Recognition of a Crenothrix polyspora protein by a minibinder

A histidine stood on a strand of the binding site, with a glycine and an isoleucine nearby and a group of acidic side chains beyond them. It belonged to the target, a PEP-CTERM protein-sorting domain-containing protein from Crenothrix polyspora.

Target sequence: MTTSKMLAMTVFASGLMINTPSYASIINIDNFTSYPNSVADTTANDGAVSVINTARTISHNLLSISSQNQSGLNMADGNLILHSSKDTQSIFTVSWLIKEGLLTGATTADLGFTVFEANEIPSTLKFLFNNAELAHFNIAANTKNESLSFEMTPLQLSAINSGGTLALEINGASGADLSLDAVSIATDNHAGNVPEPALMGLVGLSLTGLGLLRKKK

Starting minibinder, 69 residues: MKEMLEYLLNNVKQGEHDKELLKFLAEQVIGEGEQNFIIDHKIRKFFQDNGVELTSDDTDLLFHAVMAV

Predicted starting complex, target first:
């Protein structure tokens, strides 16, 4: 009886801590507002064109060409914009140098991105770290304002925390038009705080508000 | 605006080029020194912001019409 009651109380407390949005720490990898850049490869199957700046490396590898190549990556209004006109196919890559210790103190971390908008052409993309695939995603046609993420394994979290290159690789299919809002990691760095249910909603609203303020200029 | 853009889209889909409306669209989507893929994307965005959802085929069609003006 006593053991069963203690176990039930422990499960409820553990469930609340596990199932609550107490993860208050959002690490911005890129919200595409700093040092906006663009890249366009104009020659099919001649290797990728890459541009490097303080914030990131971007590349475009044109794989097949239309008569009027209208494909490339751009950044505007806090969005990464991938555009691939009819009858072009491409691979687009965005990559970041991750310093050792980014996830110090974290025991869980979700890596993800926010789709601002996708047209009627579905897209596929994947995360790579030091050239090893972490996860892949299918972005459905007509996706709007949707966050997609995966929970990193302990091995993946340790790898990221050791430093290296994080990359997002996107398949630019014929006619695709995709805008990404942000790339971020959500962690449990503040797991010592156990907010009340109403406070948990407030914390979530505060993090969303910070993101919206950056997007609204 | 929505009705005007729907008219322009239908006009271009029928192989007609209303030059005054195409010039108006060009003024909205062509910035100084912008690359063609940015202009193509901006056409889709401009129509969408005014309540007209374009397919990729329609966007490219409007792009070619705009660049021919």
């Amino acid at each position: 009886m006593t053991t069963s009651k203690m176990l039930a109380m422990t499960v409820f407390a553990s469930g609340l801590m596990i199932n609550t949005p107490s993860y208050a720490s959002i690490i911005n990898i890129d919200n595409f507002t700093s040092y906006p850049n663009s890249v366009a490869d104009t020659t099919a199957n001649d290797g990728a064109v890459s541009v490097i700046n303080t914030a990131r490396t971007i590349s475009h590898n044109l794989l097949s060409i239309s008569s009027q190549n209208q494909s490339g990556l751009n950044m505007a209004d806090g969005n990464l914009i991938l555009h691939s006109s009819k009858d072009t196919q491409s691979i687009f890559t965005v990559s970041w140098l991750i310093k050792e210790g980014l996830l110090t103190g974290a025991t869980t971390a979700d890596l993800g991105f926010t789709v601002f908008e996708a047209n009627e052409i579905p897209s596929t993309l994947k995360f790579l770290f030091n050239n090893a695939e972490l996860a892949h995603f299918n972005i459905a046609a007509n996706t709007k304002n949707e966050s997609l993420s995966f929970e990193m394994t302990p091995l993946q979290l340790s790898a990221i925390n050791s430093g290296g290159t994080l990359a997002l690789e996107i398949n630019g299919a014929s006619g695709a038009d995709l805008s990404l809002d942000a790339v971020s990691i959500a962690t449990d760095n503040h797991a010592g705080n156990v907010p009340e249910p109403a406070l948990m909603g407030l914390v979530g609203l505060s993090l969303t508000g910070l993101g919206l303020l950056r997007k609204k200029k | 605006m929505k009705e005007m853009l729907e008219y322009l889209l239908n006009n271009v889909k029928q192989g007609e080029h209303d030059k005054e409306l195409l010039k108006f669209l060009a003024e909205q989507v062509i910035g100084e020194g912008e690359q063609n893929f940015i202009i193509d994307h901006k056409i889709r965005k401009f129509f969408q912001d005014n309540g007209v959802e374009l397919t990729s085929d329609d966007t490219d069609l409007l792009f070619h019409a705009v660049m021919a003006v």

All structures and outcomes here were computed by a predictive model rather than measured, and real binding may differ. The binder met the target through its third and fourth helices. Each mutant was made from the running best, initially the starting design. Residues belong to the binder unless marked as the target's.

The p.Phe37Met + p.Gln48Lys + p.Asp57Trp mutant was predicted to bind far worse than the running best. In helix 3, Phe37 had lain against target Ala40, Gln70 through Asn74 and His83, and Gln48 had hydrogen-bonded to target Glu117. In helix 4, Asp57 had formed a salt bridge with target Lys86. The mutant could not be placed reliably, and no single mutation could be blamed.

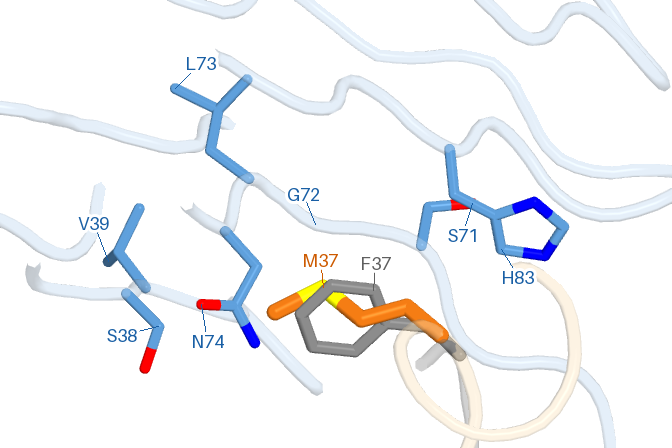
The p.Phe37Met site, with the old side chain gray, the new one orange and target residues, including Gly72, Asn74 and His83, blue. Only one of the repeated predictions is pictured each time, with dashes for its possible hydrogen bonds; some don't hold up in repeat predictions, and the text doesn't count them.

For p.Phe63Asn, predicted affinity fell steeply, and the binding mode became uncertain. Phe63, in helix 4, had rested on target Gln70, and a small polar amide probably could not replace the ring's broad surface.

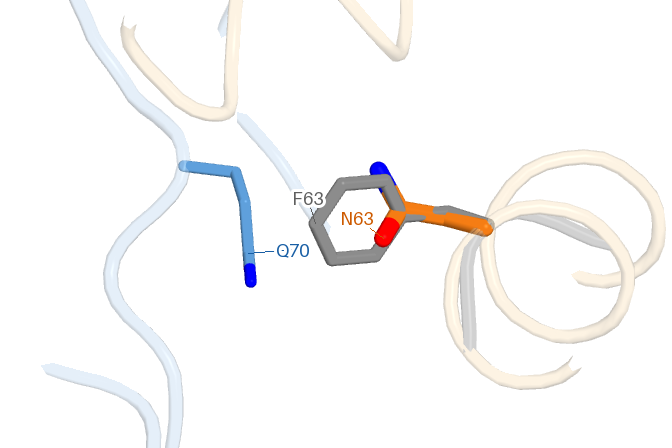
The p.Phe63Asn mutation overlaid on the earlier pose, with target Gln70.

Upon p.Phe37Trp + p.Glu53Asp + p.Ser56Asn, the complex was expected to form much less readily. Loop residue Glu53 had only grazed target Lys144, whereas Ser56 in helix 4 had hydrogen-bonded to target Glu120. An oversized ring at position 37 or disruption of the serine's bonds were plausible causes, but no dependable structure distinguished them.

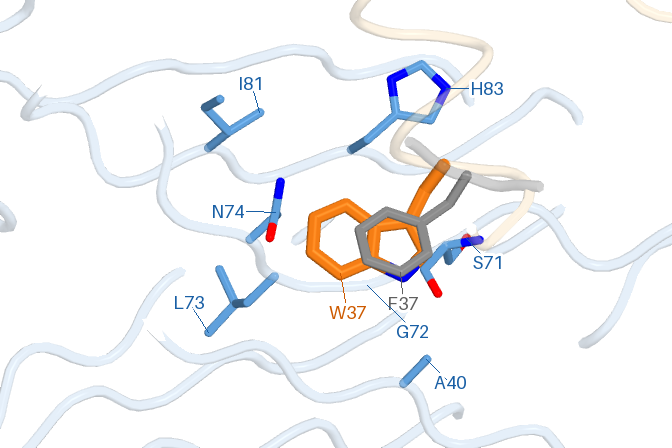
The p.Phe37Trp mutation overlaid on the earlier pose, with target Gly72, Ile81 and His83.

The p.Arg44Lys mutant was judged worse in predicted binding. Arg44, in helix 3, had paired with target Glu117 while lying against target Asn119 and Asp177. Lysine paired with target Asp177 instead, and His41 lost its hydrogen bond to that residue. Charge alone seemed insufficient, perhaps because arginine's broad guanidinium group can span more partners.

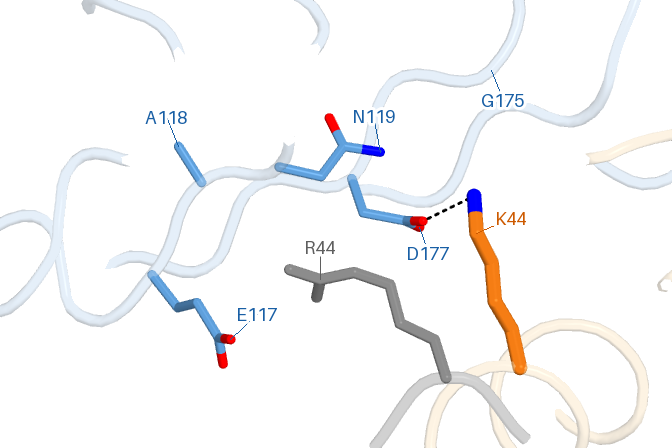
The p.Arg44Lys site, with target Glu117, Asn119 and Asp177.

For p.Phe63His, computed affinity dropped sharply, leaving no trustworthy arrangement. Histidine kept a ring but, like asparagine, was smaller and more polar than phenylalanine, suggesting that this position near target Gln70 favored hydrophobic bulk.

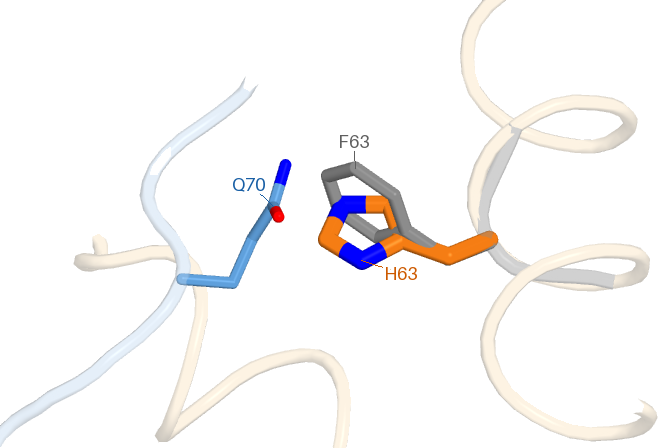
The p.Phe63His mutation overlaid on the earlier pose, with target Gln70.

Upon p.Asn36His + p.Phe37Leu + p.Thr55Ser, the modelled complex formed far less readily and had no clear geometry. Asn36 and Thr55 had merely brushed target Gln70 and Glu120, respectively. Losing the flat ring of Phe37 was thus the likeliest cause, although it was not isolated.

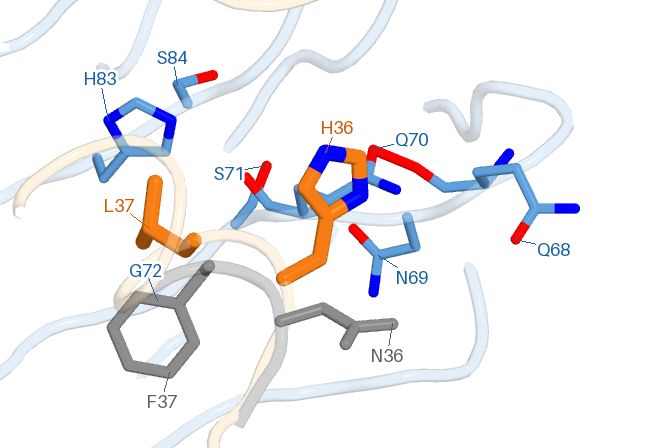
The p.Asn36His + p.Phe37Leu pair overlaid on the earlier pose, with target Gln70, Gly72 and His83.

The p.Leu54Phe mutant was predicted to be a much poorer binder, with no reliable placement. Leu54 sat in a loop and scarcely reached target Glu120, so its contacts did not explain the loss.

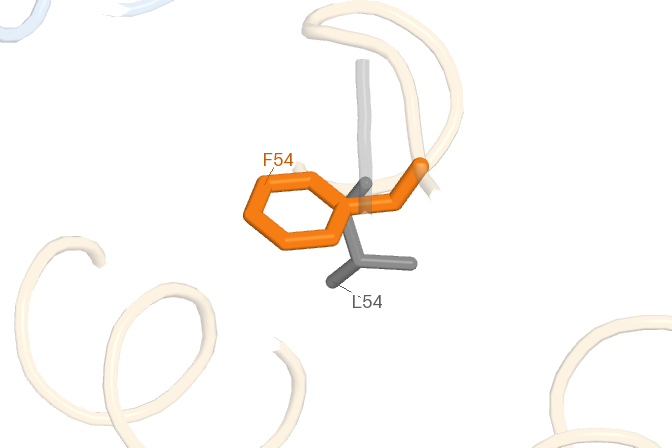
The p.Leu54Phe mutation overlaid on the earlier pose, with no target residue near enough to draw.

For p.Asp57Arg, expected affinity fell. The salt bridge to target Lys86 disappeared, and arginine found no lasting partner, consistent with a preference for negative charge opposite that lysine.

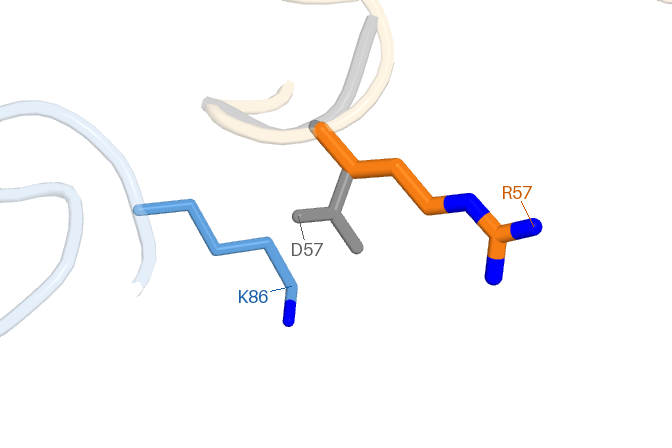
The p.Asp57Arg site, with target Lys86.

Upon p.Ile38Met, the complex was predicted to form more readily. Ile38, in helix 3, had touched only target Asn74. Methionine kept that contact and also reached target Ile81, probably because its longer, unbranched chain could extend to that nonpolar strand residue. This mutant became the running best.

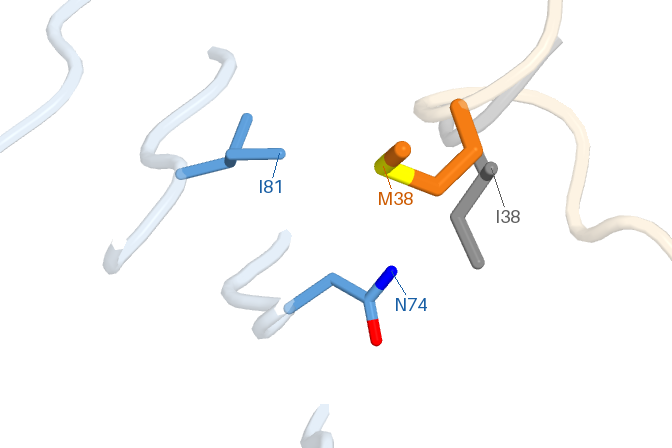
The p.Ile38Met site, with target Asn74 and Ile81.

The p.Arg44Ile + p.Leu54Phe + p.Thr55Arg mutant was judged far worse in computed binding and could not be positioned with confidence. Arg44 had by now bridged both target Glu117 and Asp177, which isoleucine could not do. However, both loop residues near target Glu120 changed too, and p.Leu54Phe had already been damaging alone.

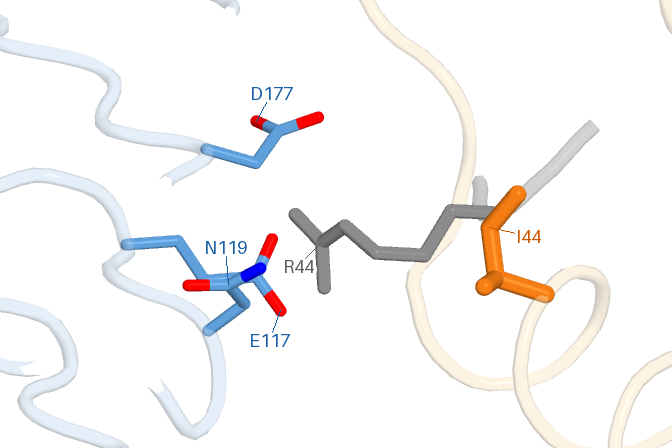
The p.Arg44Ile mutation overlaid on the earlier pose, with target Glu117, Asn119 and Asp177.

For p.Asn36Tyr + p.Phe37Ser + p.Arg44Asp, predicted affinity fell greatly, and no convincing complex emerged. Besides altering a marginal contact with target Gln70, the mutations removed the Phe37 ring and put an acid where arginine had faced target Glu117 and Asp177. Lost packing and repulsion may both have contributed.

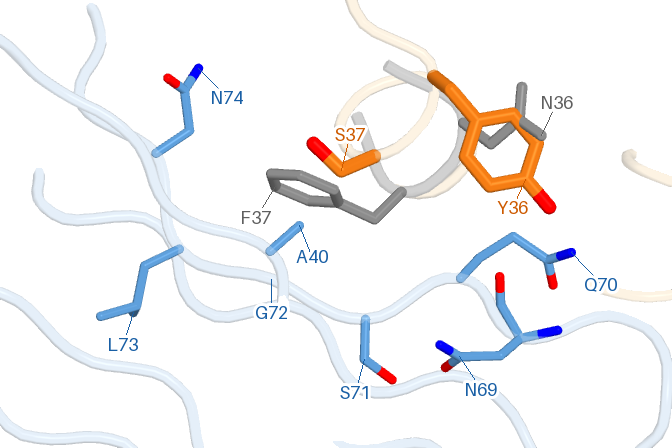
The p.Asn36Tyr + p.Phe37Ser pair overlaid on the earlier pose, with target Ala40, Gln70 and Gly72.

Upon p.His17Gln + p.Asp40Gln + p.Lys45Met, the modelled complex formed more readily. Gln40, in helix 3, kept the aspartate's hydrogen bond to target His83 and added one to target Ser85, plausibly through its greater reach. At position 45, packing on target Glu117 replaced a salt bridge, while loop position 17 had no persistent contact before or after. Elsewhere, Asn36 and Phe37 gained backbone hydrogen bonds to target Gln70, and Asp60 moved its hydrogen bond from the backbone of target Lys86 to target Asn69. Gln35 lost a bond to target Ser38, and Asp57 its packing on target Lys86. The three mutations, whose effects were not separated, passed together into the running best.

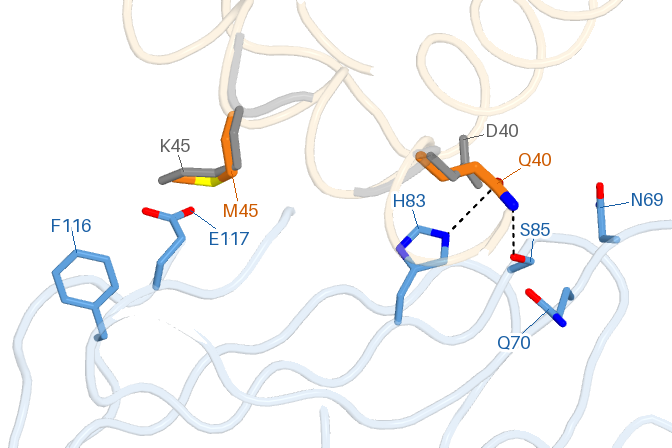
The p.Asp40Gln + p.Lys45Met pair, with target His83, Ser85 and Glu117.

The p.Arg44Val mutant was predicted to bind far worse than this running best and had no settled orientation. A short, uncharged side chain could not bridge target Glu117 and Asp177, which probably explained a heavier penalty than lysine had incurred.

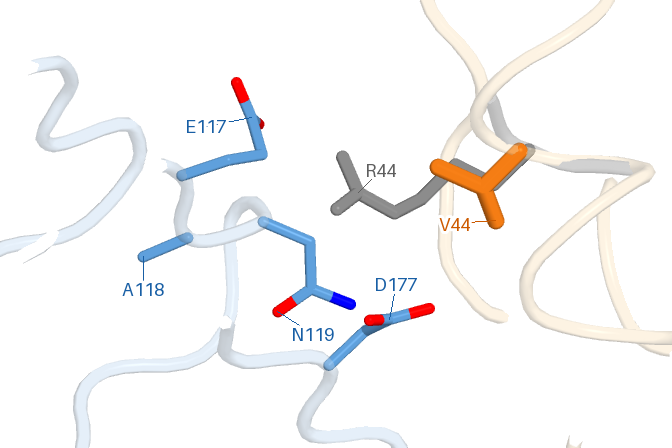
The p.Arg44Val mutation overlaid on the earlier pose, with target Glu117, Asn119 and Asp177.

For p.Phe24Glu + p.Glu34Asp + p.Gln48Lys, computed affinity stayed about level. Positions 24 and 34 made no stable target contact in either form. Lys48 lay against target Glu117 without the glutamine's hydrogen bond and approached the like charge of target Lys144, while Met45 lost its contact. This part of the interface appeared tolerant, but the mutations were not kept.

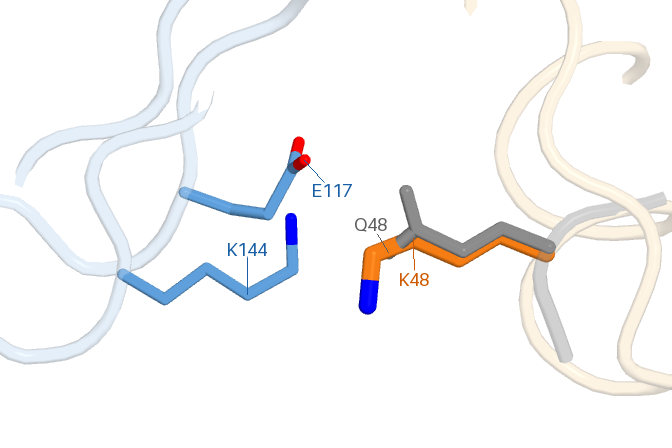
The p.Gln48Lys site, with target Glu117 and Lys144.

Upon p.Asn36His + p.Phe37Thr + p.Arg44Lys, the complex was expected to form much less readily, and its structure was uncertain. Both residues with backbone bonds to target Gln70 had been replaced, and losing the ring may have compounded the cost already seen for lysine at position 44.

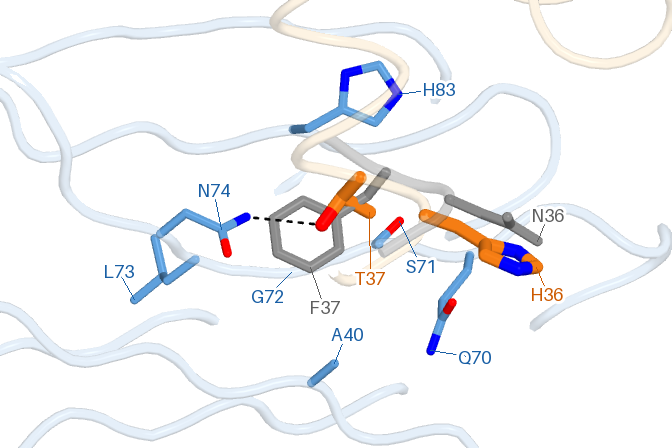
The p.Asn36His + p.Phe37Thr pair, with target Gln70, Gly72 and His83.

The p.Phe37Gly mutant was judged worse in predicted binding. Glycine only skimmed target Gln70 and His83, and Gln40 lost its hydrogen bonds to target His83 and Ser85. Asn36 gained packing on target Ala40 and a backbone hydrogen bond to target Asn74, perhaps partly compensating. The penalty was milder than in the combined mutants that replaced Phe37, so absence of the ring probably did not wholly account for those.

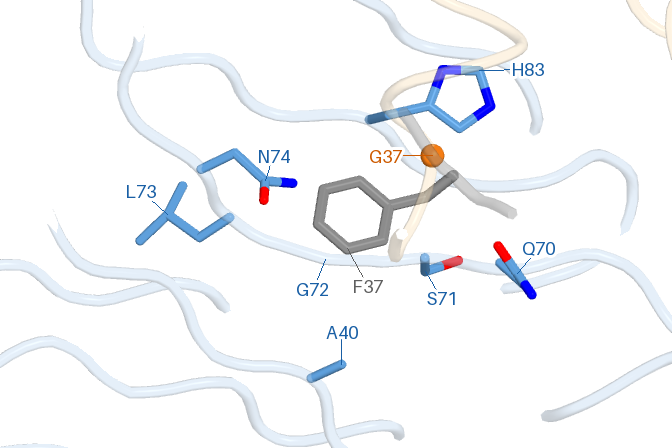
The p.Phe37Gly site, with target Ala40, Gln70, Asn74 and His83.

For p.Met38Ser + p.Gln48Tyr + p.His64Leu, predicted affinity fell steeply, with no credible binding mode. Met38 had contacted target Asn74 and Ile81, Gln48 had bonded to target Glu117, and His64 had hardly met target Asn69. Serine was probably too short to reach target Ile81, though its share of the loss was unknown.

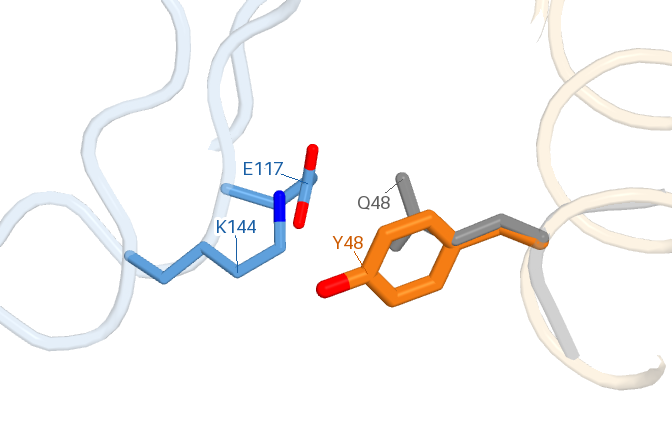
The p.Gln48Tyr mutation overlaid on the earlier pose, with target Glu117 and Lys144.

The best design overall carried p.His17Gln + p.Ile38Met + p.Asp40Gln + p.Lys45Met. It was predicted to bind far better than the starting design, through a confidently modelled interface.

Final sequence: MKEMLEYLLNNVKQGEQDKELLKFLAEQVIGEGEQNFMIQHKIRMFFQDNGVELTSDDTDLLFHAVMAV

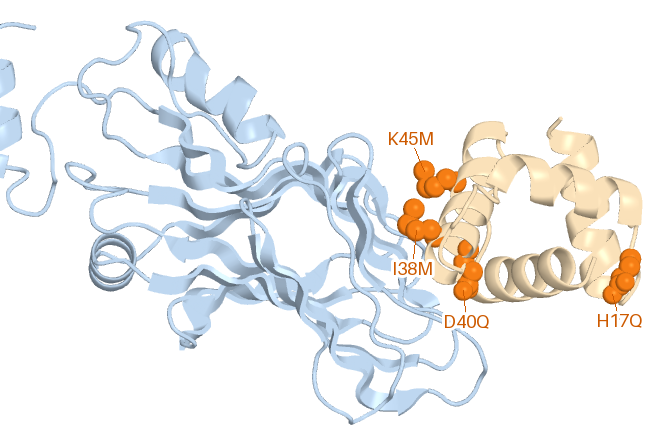
The whole final complex, with the target pale blue, the binder pale orange and side chains that differ from the start as orange spheres.

The predictions favored an interface carried mainly by helix 3: phenylalanine at 37 over target Gly72 and His83, a long nonpolar methionine at 38 reaching target Ile81, and arginine at 44 between target Glu117 and Asp177. Glutamine at 40, bonded to target His83 and Ser85, was favored as part of a combination. His41 and Ser56 supplied hydrogen bonds to target Asp177 and Glu120, respectively, though neither was tested alone, and an acid at 57 suited target Lys86. The predictions argued against replacing Phe37 or Arg44, even the latter with lysine, and against positive charge at 57, phenylalanine at 54 and smaller, more polar side chains at 63.